The target is a mucin-binding protein from Limosilactobacillus reuteri, and the sequence used here may be a single domain of it. Its site is a surface of strands and adjoining loops, with hydrophobic, polar and charged side chains.

Target sequence: TYTAKDQSINVIYRDGNQVIKQVPLTGKTGETVDVNLDVPANYHVVNTPAKTYTFKADGNQDIIVELAHNTEKVTDSKT

Starting design, an 86-residue minibinder: SPASPSKFSEAEAEQILDNHADIFLKMLKKAKSAAEVMEAVMMHMKKTARLMKQLMPDFSPETKKRVMKKVAKKMLKKLKKLLAAS

Predicted structure:
């Protein structure tokens, strides 16, 4: 099967201790694709990764999604 | 060992690189020609170099060598099993 300039990167989910999952994202050079995060249960995202990714001929980088365990209060509404 | 790890522990880097190597082995298994094998090898080498820069910028040379030896050893063992099963 011929497809010019297919590229792939990984979307890596980790919680600061371990990799929770690693999912490929594919596209053609010059193509912009949505980054559809599939956040694991009991985790929330603590960095704000870009919502889209544009593939380059060279210099592509994997997307790192930093997670933290959910707590009862994960915002600044502390007592 | 890194005194102030930027983004990844040694164990995390190894896990990510192991998963990446598994993808490479799947591509090799599907390759139907020498050209497809060569493309898979080239892509794997390029992406591995990128990952090392992204995951290991603050690792000492000794830590990088240790991680890459562990990853390579596991990948080679799986490759040998793949070849023996054919």
């Amino acid at each position: 099967t011929y497809t010019a300039k297919d590229q792939s990167i990984n979307v890596i989910y980790r919680d600061g201790n371990q990799v929770i999952k690693q999912v490929p994202l594919t596209g053609k050079t010059g193509e912009t694709v949505d980054v559809n995060l599939d956040v694991p249960a009991n985790y929330h995202v603590v960095n704000t990764p870009a919502k889209t990714y544009t593939f380059k001929a060279d210099g592509n980088q994997d997307i790192i999604v930093e997670l933290a365990h959910n707590t009862e209060k994960v915002t600044d509404s502390k007592t | 060992s890194p005194a102030s790890p930027s983004k990844f522990s040694e164990a995390e880097a190894e896990q990510i690189l192991d998963n990446h190597a598994d993808i490479f082995l799947k591509m090799l298994k599907k390759a139907k020609s020498a050209a497809e094998v060569m493309e898979a090898v080239m892509m794997h080498m390029k992406k591995t170099a990128r990952l090392m820069k992204q995951l290991m910028p603050d690792f000492s040379p000794e830590t990088k060598k240790r991680v890459m030896k562990k990853v390579a050893k596991k990948m080679l063992k799986k490759l040998k099993k793949l070849l023996a099963a054919s």

At the start, a binder loop and helix 1 lie against the target's Ile12, Arg14, Asn17 to Val19, Gln22 and Ile64, while helix 2 meets the target's Ser8, Asn60 and Asp62. All structures and effects described here come from computational models, and none has been checked by experiment. Each step edits the incumbent, the best design so far, and is compared with it.

Step 1 changes asparagine 19 to tyrosine and leucine 51 to lysine, and predicted affinity falls. The binder's Asn19, in helix 1, hydrogen-bonds to and rests against the target's Gln22, while Leu51, in helix 2, only grazes the target's Asp62. The variant cannot be placed reliably on the target. A bulky ring may disrupt the amide pairing, but either edit could be responsible.

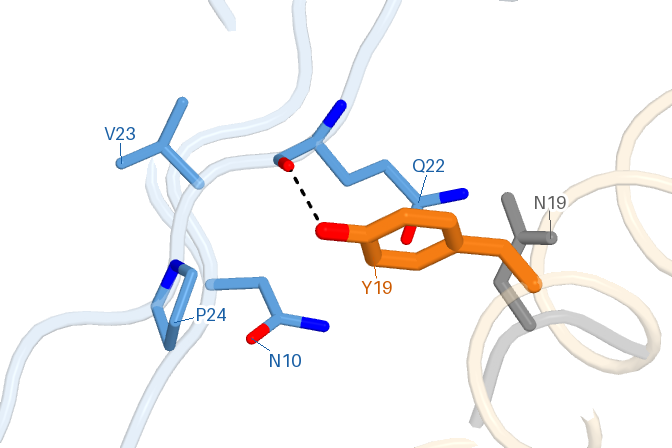
Asparagine 19 to tyrosine near the target's Asn10, Gln22 and Pro24, with the old side chain gray, the new one orange and target residues blue. Each close-up shows one of several predicted models, with close polar atoms joined by dashes; the text follows the consensus of the predictions, so the two can differ.

Step 2, isoleucine 16 to leucine, is expected to reduce affinity. The binder's Ile16, in helix 1, sits against the target's Ile12 and Val19, and its backbone hydrogen-bonds to Gln22. With leucine the binding arrangement becomes uncertain. The two side chains differ only in branching, which suggests that this hydrophobic patch is sensitive to shape.

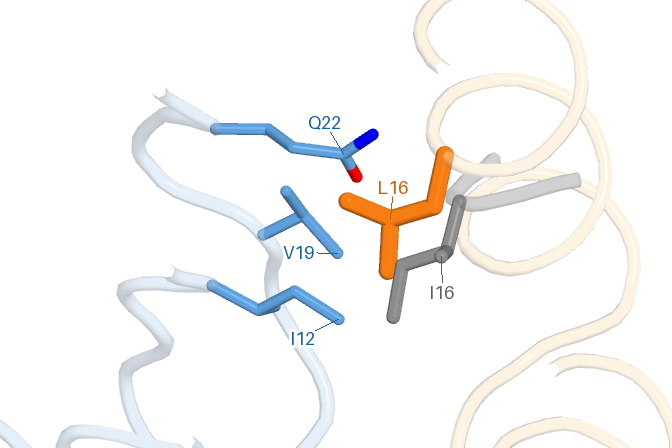
Isoleucine 16 to leucine beside the target's Ile12, Val19 and Gln22.

Step 3 combines lysine 7 to glutamate, isoleucine 23 to valine and arginine 50 to asparagine for a predicted gain, and becomes the incumbent. Loop position 7 keeps its backbone hydrogen bond to the target's Arg14, and position 23 loses a faint touch on the target's Asn10. Asn50 only brushes the target's Asn60, whose backbone Arg50 bonded, and the binder's Lys47 loses its bond to Ser8. These contacts do not explain the gain. A negative charge near Arg14 may help, but no edit is isolated.

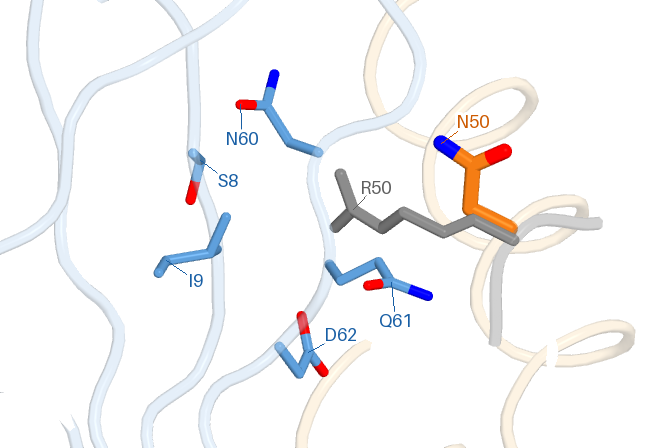
Arginine 50 to asparagine near the target's Ser8, Asn60 and Asp62.

Step 4 changes phenylalanine 8 to tyrosine and glutamate 12 to arginine, giving a large predicted loss. The binder's Phe8 lies against the target's Arg14 and Ile64. Its Glu12 forms a salt bridge with Arg14 and a hydrogen bond to the backbone of Gln18. No dependable complex emerges for the variant. Charge repulsion from Arg14 is a plausible cause, though the added hydroxyl at position 8 may also matter.

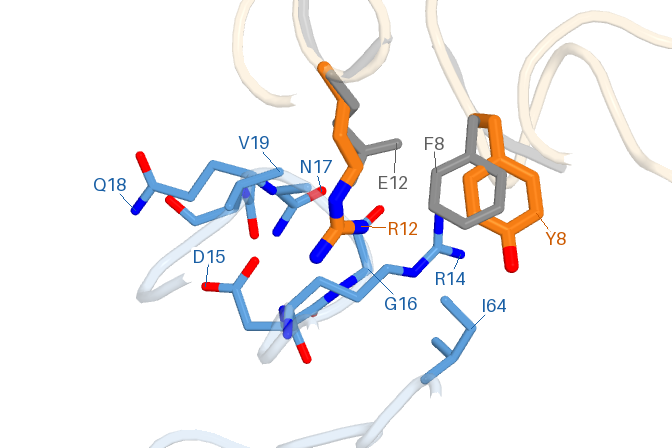
Glutamate 12 to arginine and phenylalanine 8 to tyrosine, overlaid on the earlier pose near the target's Arg14, Gln18 and Ile64.

In step 5, glutamine 15 to histidine and glutamine 54 to lysine together lower predicted affinity sharply. The binder's Gln15 leans on the target's Val19, and its Gln54 lies against the target's Asp62 and bonds to that residue's backbone. The variant has no clear placement. Lysine might seem a good partner for aspartate, but may not reproduce the backbone bond, and histidine could equally be at fault.

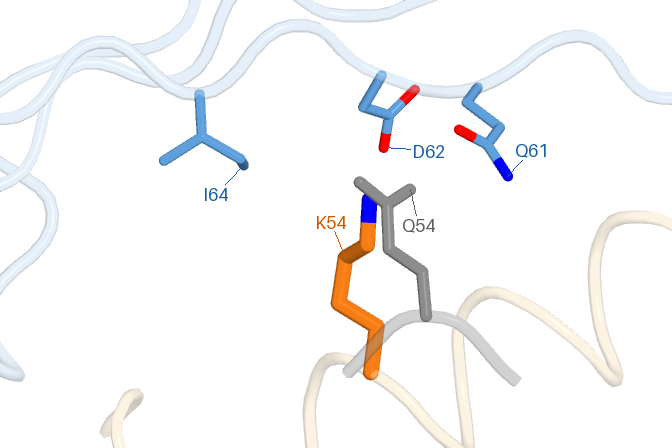
Glutamine 54 to lysine beside the target's Gln61, Asp62 and Ile64.

Step 6 changes glutamate 7 to aspartate, isoleucine 16 to lysine and leucine 51 to glutamine, and is expected to reduce affinity greatly. The binder's Glu7 bonds to Arg14 through its backbone, and Leu51 skims the target's Asn10 and Asp62. The new complex is too uncertain to show contacts. Putting a charge against the target's Ile12 and Val19 is the likeliest problem, although the edits are not separated.

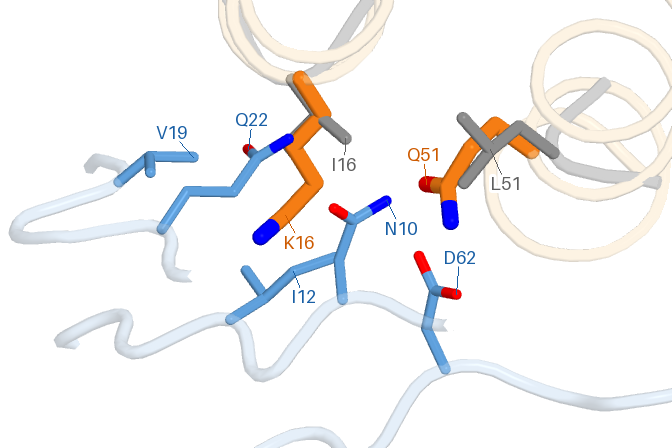
Isoleucine 16 to lysine and leucine 51 to glutamine, overlaid on the earlier pose near the target's Ile12, Val19 and Asp62.

Step 7, methionine 43 to arginine, brings a predicted loss. The binder's Met43, in helix 2, has only glancing contact with the target's Tyr2, Asp6 and Gln7, and the arginine variant finds no settled position. The nearby aspartate evidently does not guarantee a benefit from positive charge. Such light contacts leave the loss unexplained.

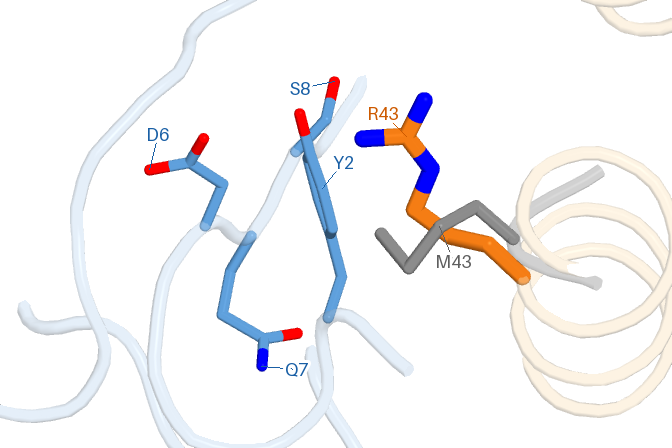
Methionine 43 to arginine near the target's Tyr2, Asp6 and Gln7.

Step 8 changes phenylalanine 8 to proline, isoleucine 16 to methionine and leucine 51 to glutamate, and predicted affinity falls steeply. The variant's placement is unreliable, and each edit offers a possible reason. Proline removes the ring lying on the target's Arg14 and Ile64, methionine reshapes the contact with Ile12 and Val19, and glutamate brings a like charge toward Asp62.

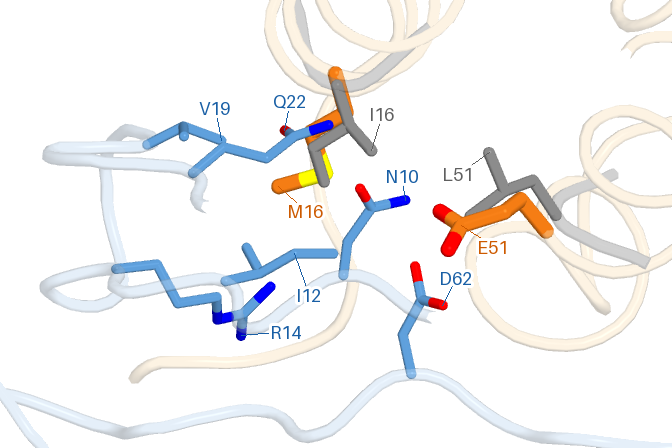
Isoleucine 16 to methionine and leucine 51 to glutamate, overlaid on the earlier pose near the target's Ile12, Val19 and Asp62.

Step 9, lysine 47 to arginine, is expected to enhance affinity greatly and is carried forward. In the incumbent, this helix 2 lysine forms a salt bridge with the target's Asp62. Arginine keeps the bridge, settles against Asn60 and hydrogen-bonds to the backbones of Ser8 and Asn60. Elsewhere, the binder's His20 gains a hydrogen bond to the target's Asn10, Val23 meets Pro24, and Leu51 closes on Asp62. Arginine's broader hydrogen-bonding group seems to seat both helices better.

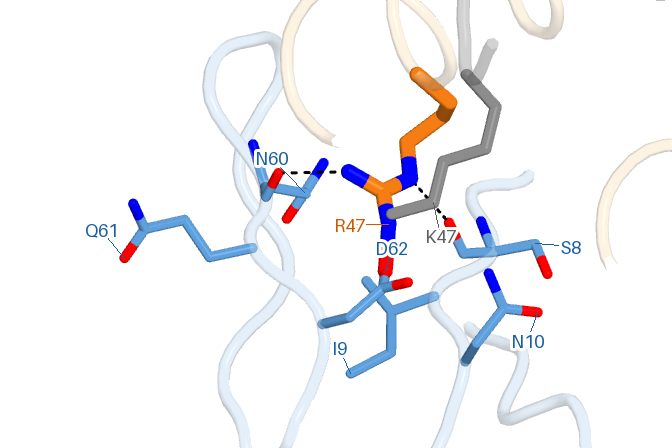
Lysine 47 to arginine among the target's Ser8, Asn60 and Asp62.

Step 10 changes leucine 55 to phenylalanine, for a large predicted loss. The binder's Leu55, in helix 2, has no consistent target contact, whereas the ring reaches the target's Ile12, Asp62 and Ile64. The binder's His20 gains a bond to Asp62 and Gln54 meets Gln61, but Leu51 loses its packing on Asp62. Added contact need not help: the ring may crowd its neighbors or shield the charged aspartate from water.

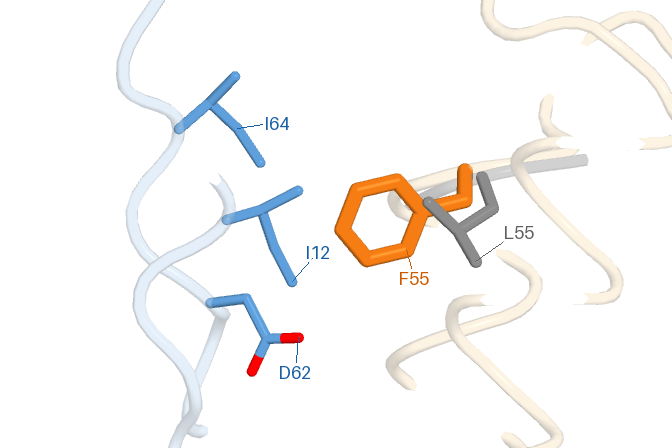
Leucine 55 to phenylalanine beside the target's Ile12, Asp62 and Ile64.

Step 11, asparagine 50 to arginine, leaves predicted affinity about level, and the incumbent stays. The binder's Asn50 skirts the target loop from Asp58 to Asn60. Arginine bonds to the backbones of Ser8 and Asn60 and forms a salt bridge with Asp62. The binder's Arg47 already engages these partners in the incumbent, so another arginine may be redundant.

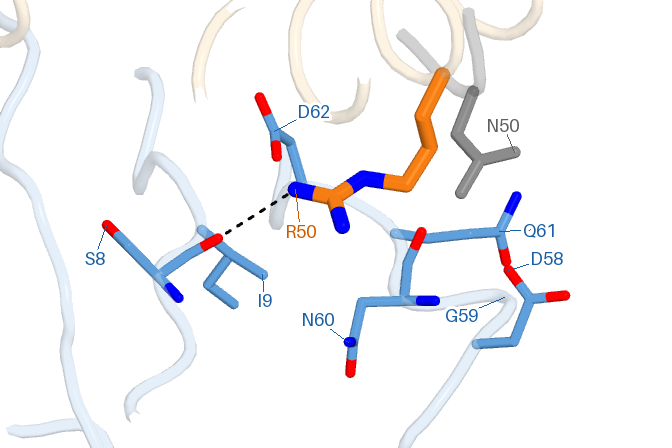
Asparagine 50 to arginine near the target's Ser8, Asn60 and Asp62.

Step 12 pairs histidine 20 to glutamine with asparagine 50 to arginine, and predicted affinity falls. Gln20 keeps the hydrogen bond to the target's Asn10, and Arg50 again reaches Ser8 and Asp62. However, the binder's Val23, Lys46 and Leu51 lose their packing on the target's Pro24, Asp58 and Asp62, respectively. Since Arg50 alone makes little difference, the loss probably comes from replacing histidine or from the combination.

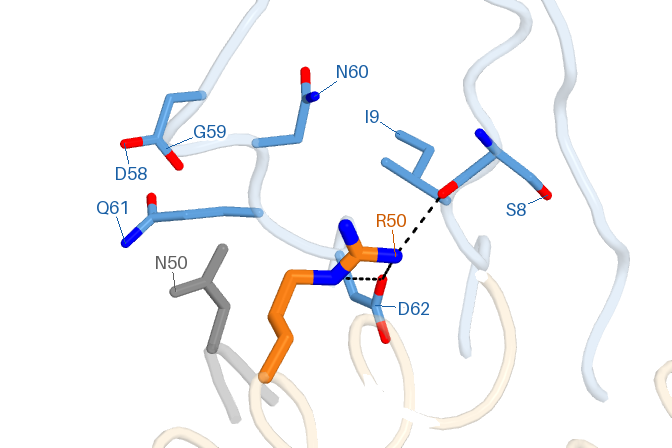
Asparagine 50 to arginine near the target's Ser8, Ile9, Gln61 and Asp62.

Step 13 changes alanine 40 to isoleucine and arginine 47 to asparagine, a large predicted gain that makes a new incumbent. Position 40, in helix 2, has no lasting target contact before or after. Asn47 keeps the bond to the backbone of the target's Ser8 but gives up Asn60 and the Asp62 salt bridge, while the binder's Asn50 and Gln54 gain packing on Gly59 and Gln61. A shorter side chain may let the helix settle closer, or isoleucine may stabilize the binder, and neither edit can be credited alone.

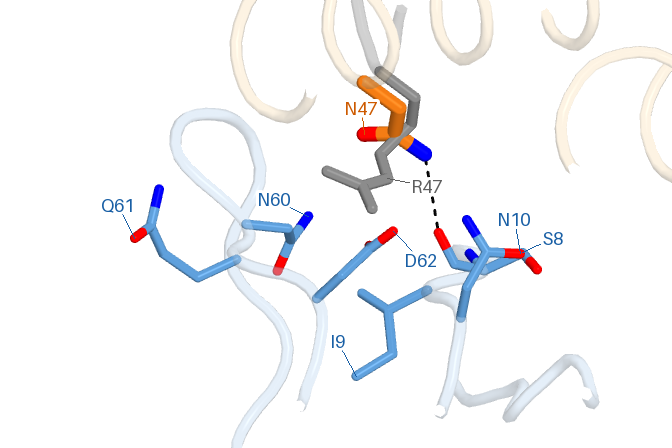
Arginine 47 to asparagine among the target's Ser8, Asn60 and Asp62.

Step 14, histidine 20 to lysine with glutamine 54 to arginine, is expected to reduce affinity sharply. The binder's His20 bonds to the target's Asn10, and Gln54 fits against Gln61 and Asp62, bonding to the latter's backbone. The variant has no trustworthy placement. As in step 5, a long cation may suit position 54 poorly, but again a companion edit clouds the cause.

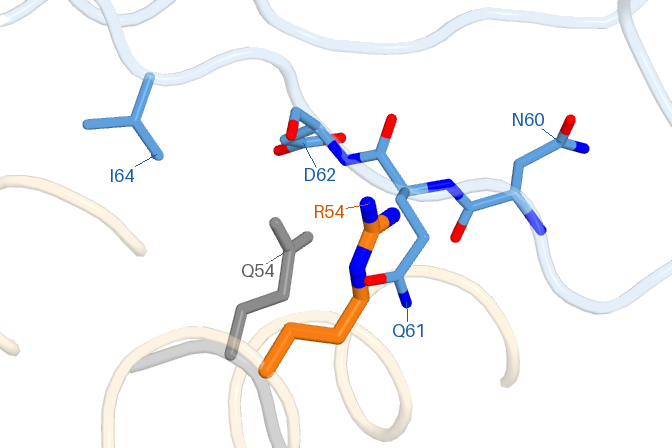
Glutamine 54 to arginine, overlaid on the earlier pose near the target's Gln61, Asp62 and Ile64.

Step 15 changes glutamate 12 to lysine and lysine 46 to serine, and the predicted loss is large. The edits remove the acidic partner of the target's Arg14 and shorten the side chain resting on its Asp58, leaving the complex poorly defined. The result echoes the charge reversal of step 4, although Ser46 may share the blame.

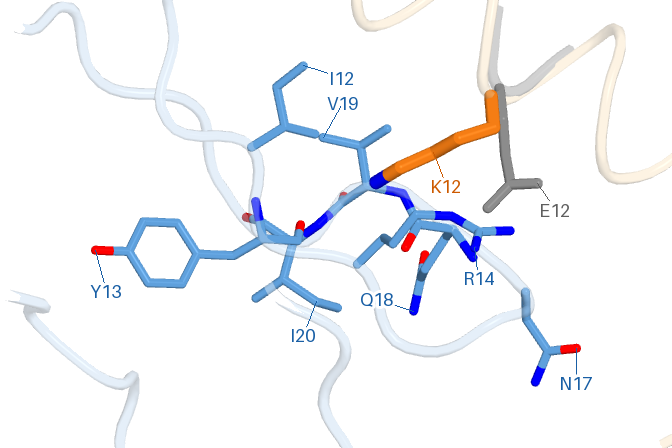
Glutamate 12 to lysine, overlaid on the earlier pose near the target's Arg14, Asn17 and Gln18.

With step 16, valine 23 to tyrosine, predicted affinity drops a long way. The binder's Val23, in helix 1, makes a compact hydrophobic contact with the target's Pro24. The tyrosine variant cannot be positioned with confidence, probably because the ring needs more room than this spot offers.

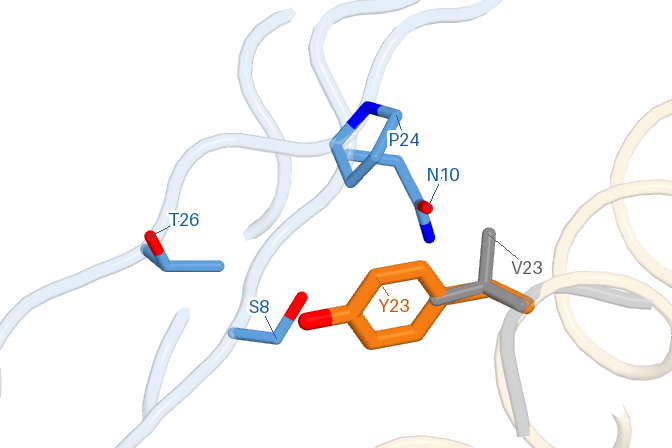
Valine 23 to tyrosine, overlaid on the earlier pose near the target's Asn10, Pro24 and Thr26.

Step 17, isoleucine 16 to phenylalanine, causes a large predicted loss. The close fit against the target's Ile12 and Val19 gives way to an uncertain complex. Taken with the leucine result, this suggests that the patch needs isoleucine's particular shape as well as its hydrophobicity.

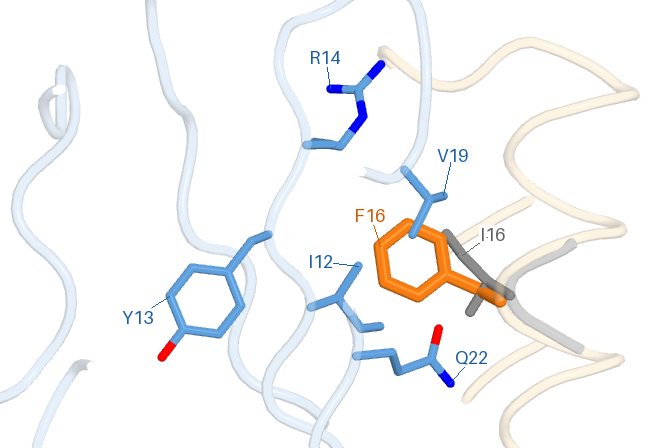
Isoleucine 16 to phenylalanine, overlaid on the earlier pose near the target's Ile12, Val19 and Gln22.

The best design overall comes from step 13, with a confidently modelled interface and much higher predicted affinity than the start. It carries Glu7, Val23, Ile40, Asn47 and Asn50.

Final design: SPASPSEFSEAEAEQILDNHADVFLKMLKKAKSAAEVMEIVMMHMKNTANLMKQLMPDFSPETKKRVMKKVAKKMLKKLKKLLAAS

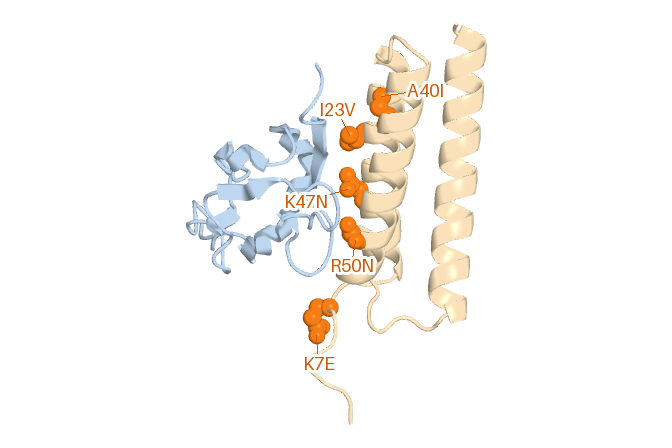
The whole final complex, with the target pale blue, the binder pale orange and side chains that differ from the start as orange spheres.

Along helix 1, the predictions favor isoleucine at binder position 16 against the target's Ile12 and Val19, and a compact hydrophobic residue at 23 against Pro24. They also support keeping Phe8 on the target's Arg14 and Ile64, acidic Glu12 opposite Arg14, Gln15 on Val19, Asn19 at Gln22 and His20 at Asn10, though these are only edited in combinations.

Along helix 2, the predictions favor polar side chains that hydrogen-bond to the target's backbone: Asn47 to Ser8, Asn50 to Asn60 and Gln54 to Asp62, with Met43, Lys46 and Leu51 packing alongside. Arginine at 47 is predicted to outdo lysine, but the best design does without its salt bridge. The predictions argue against aromatic rings at 16, 23 and 55, against arginine at 43 and, less certainly, against positive charge at 12 or 54.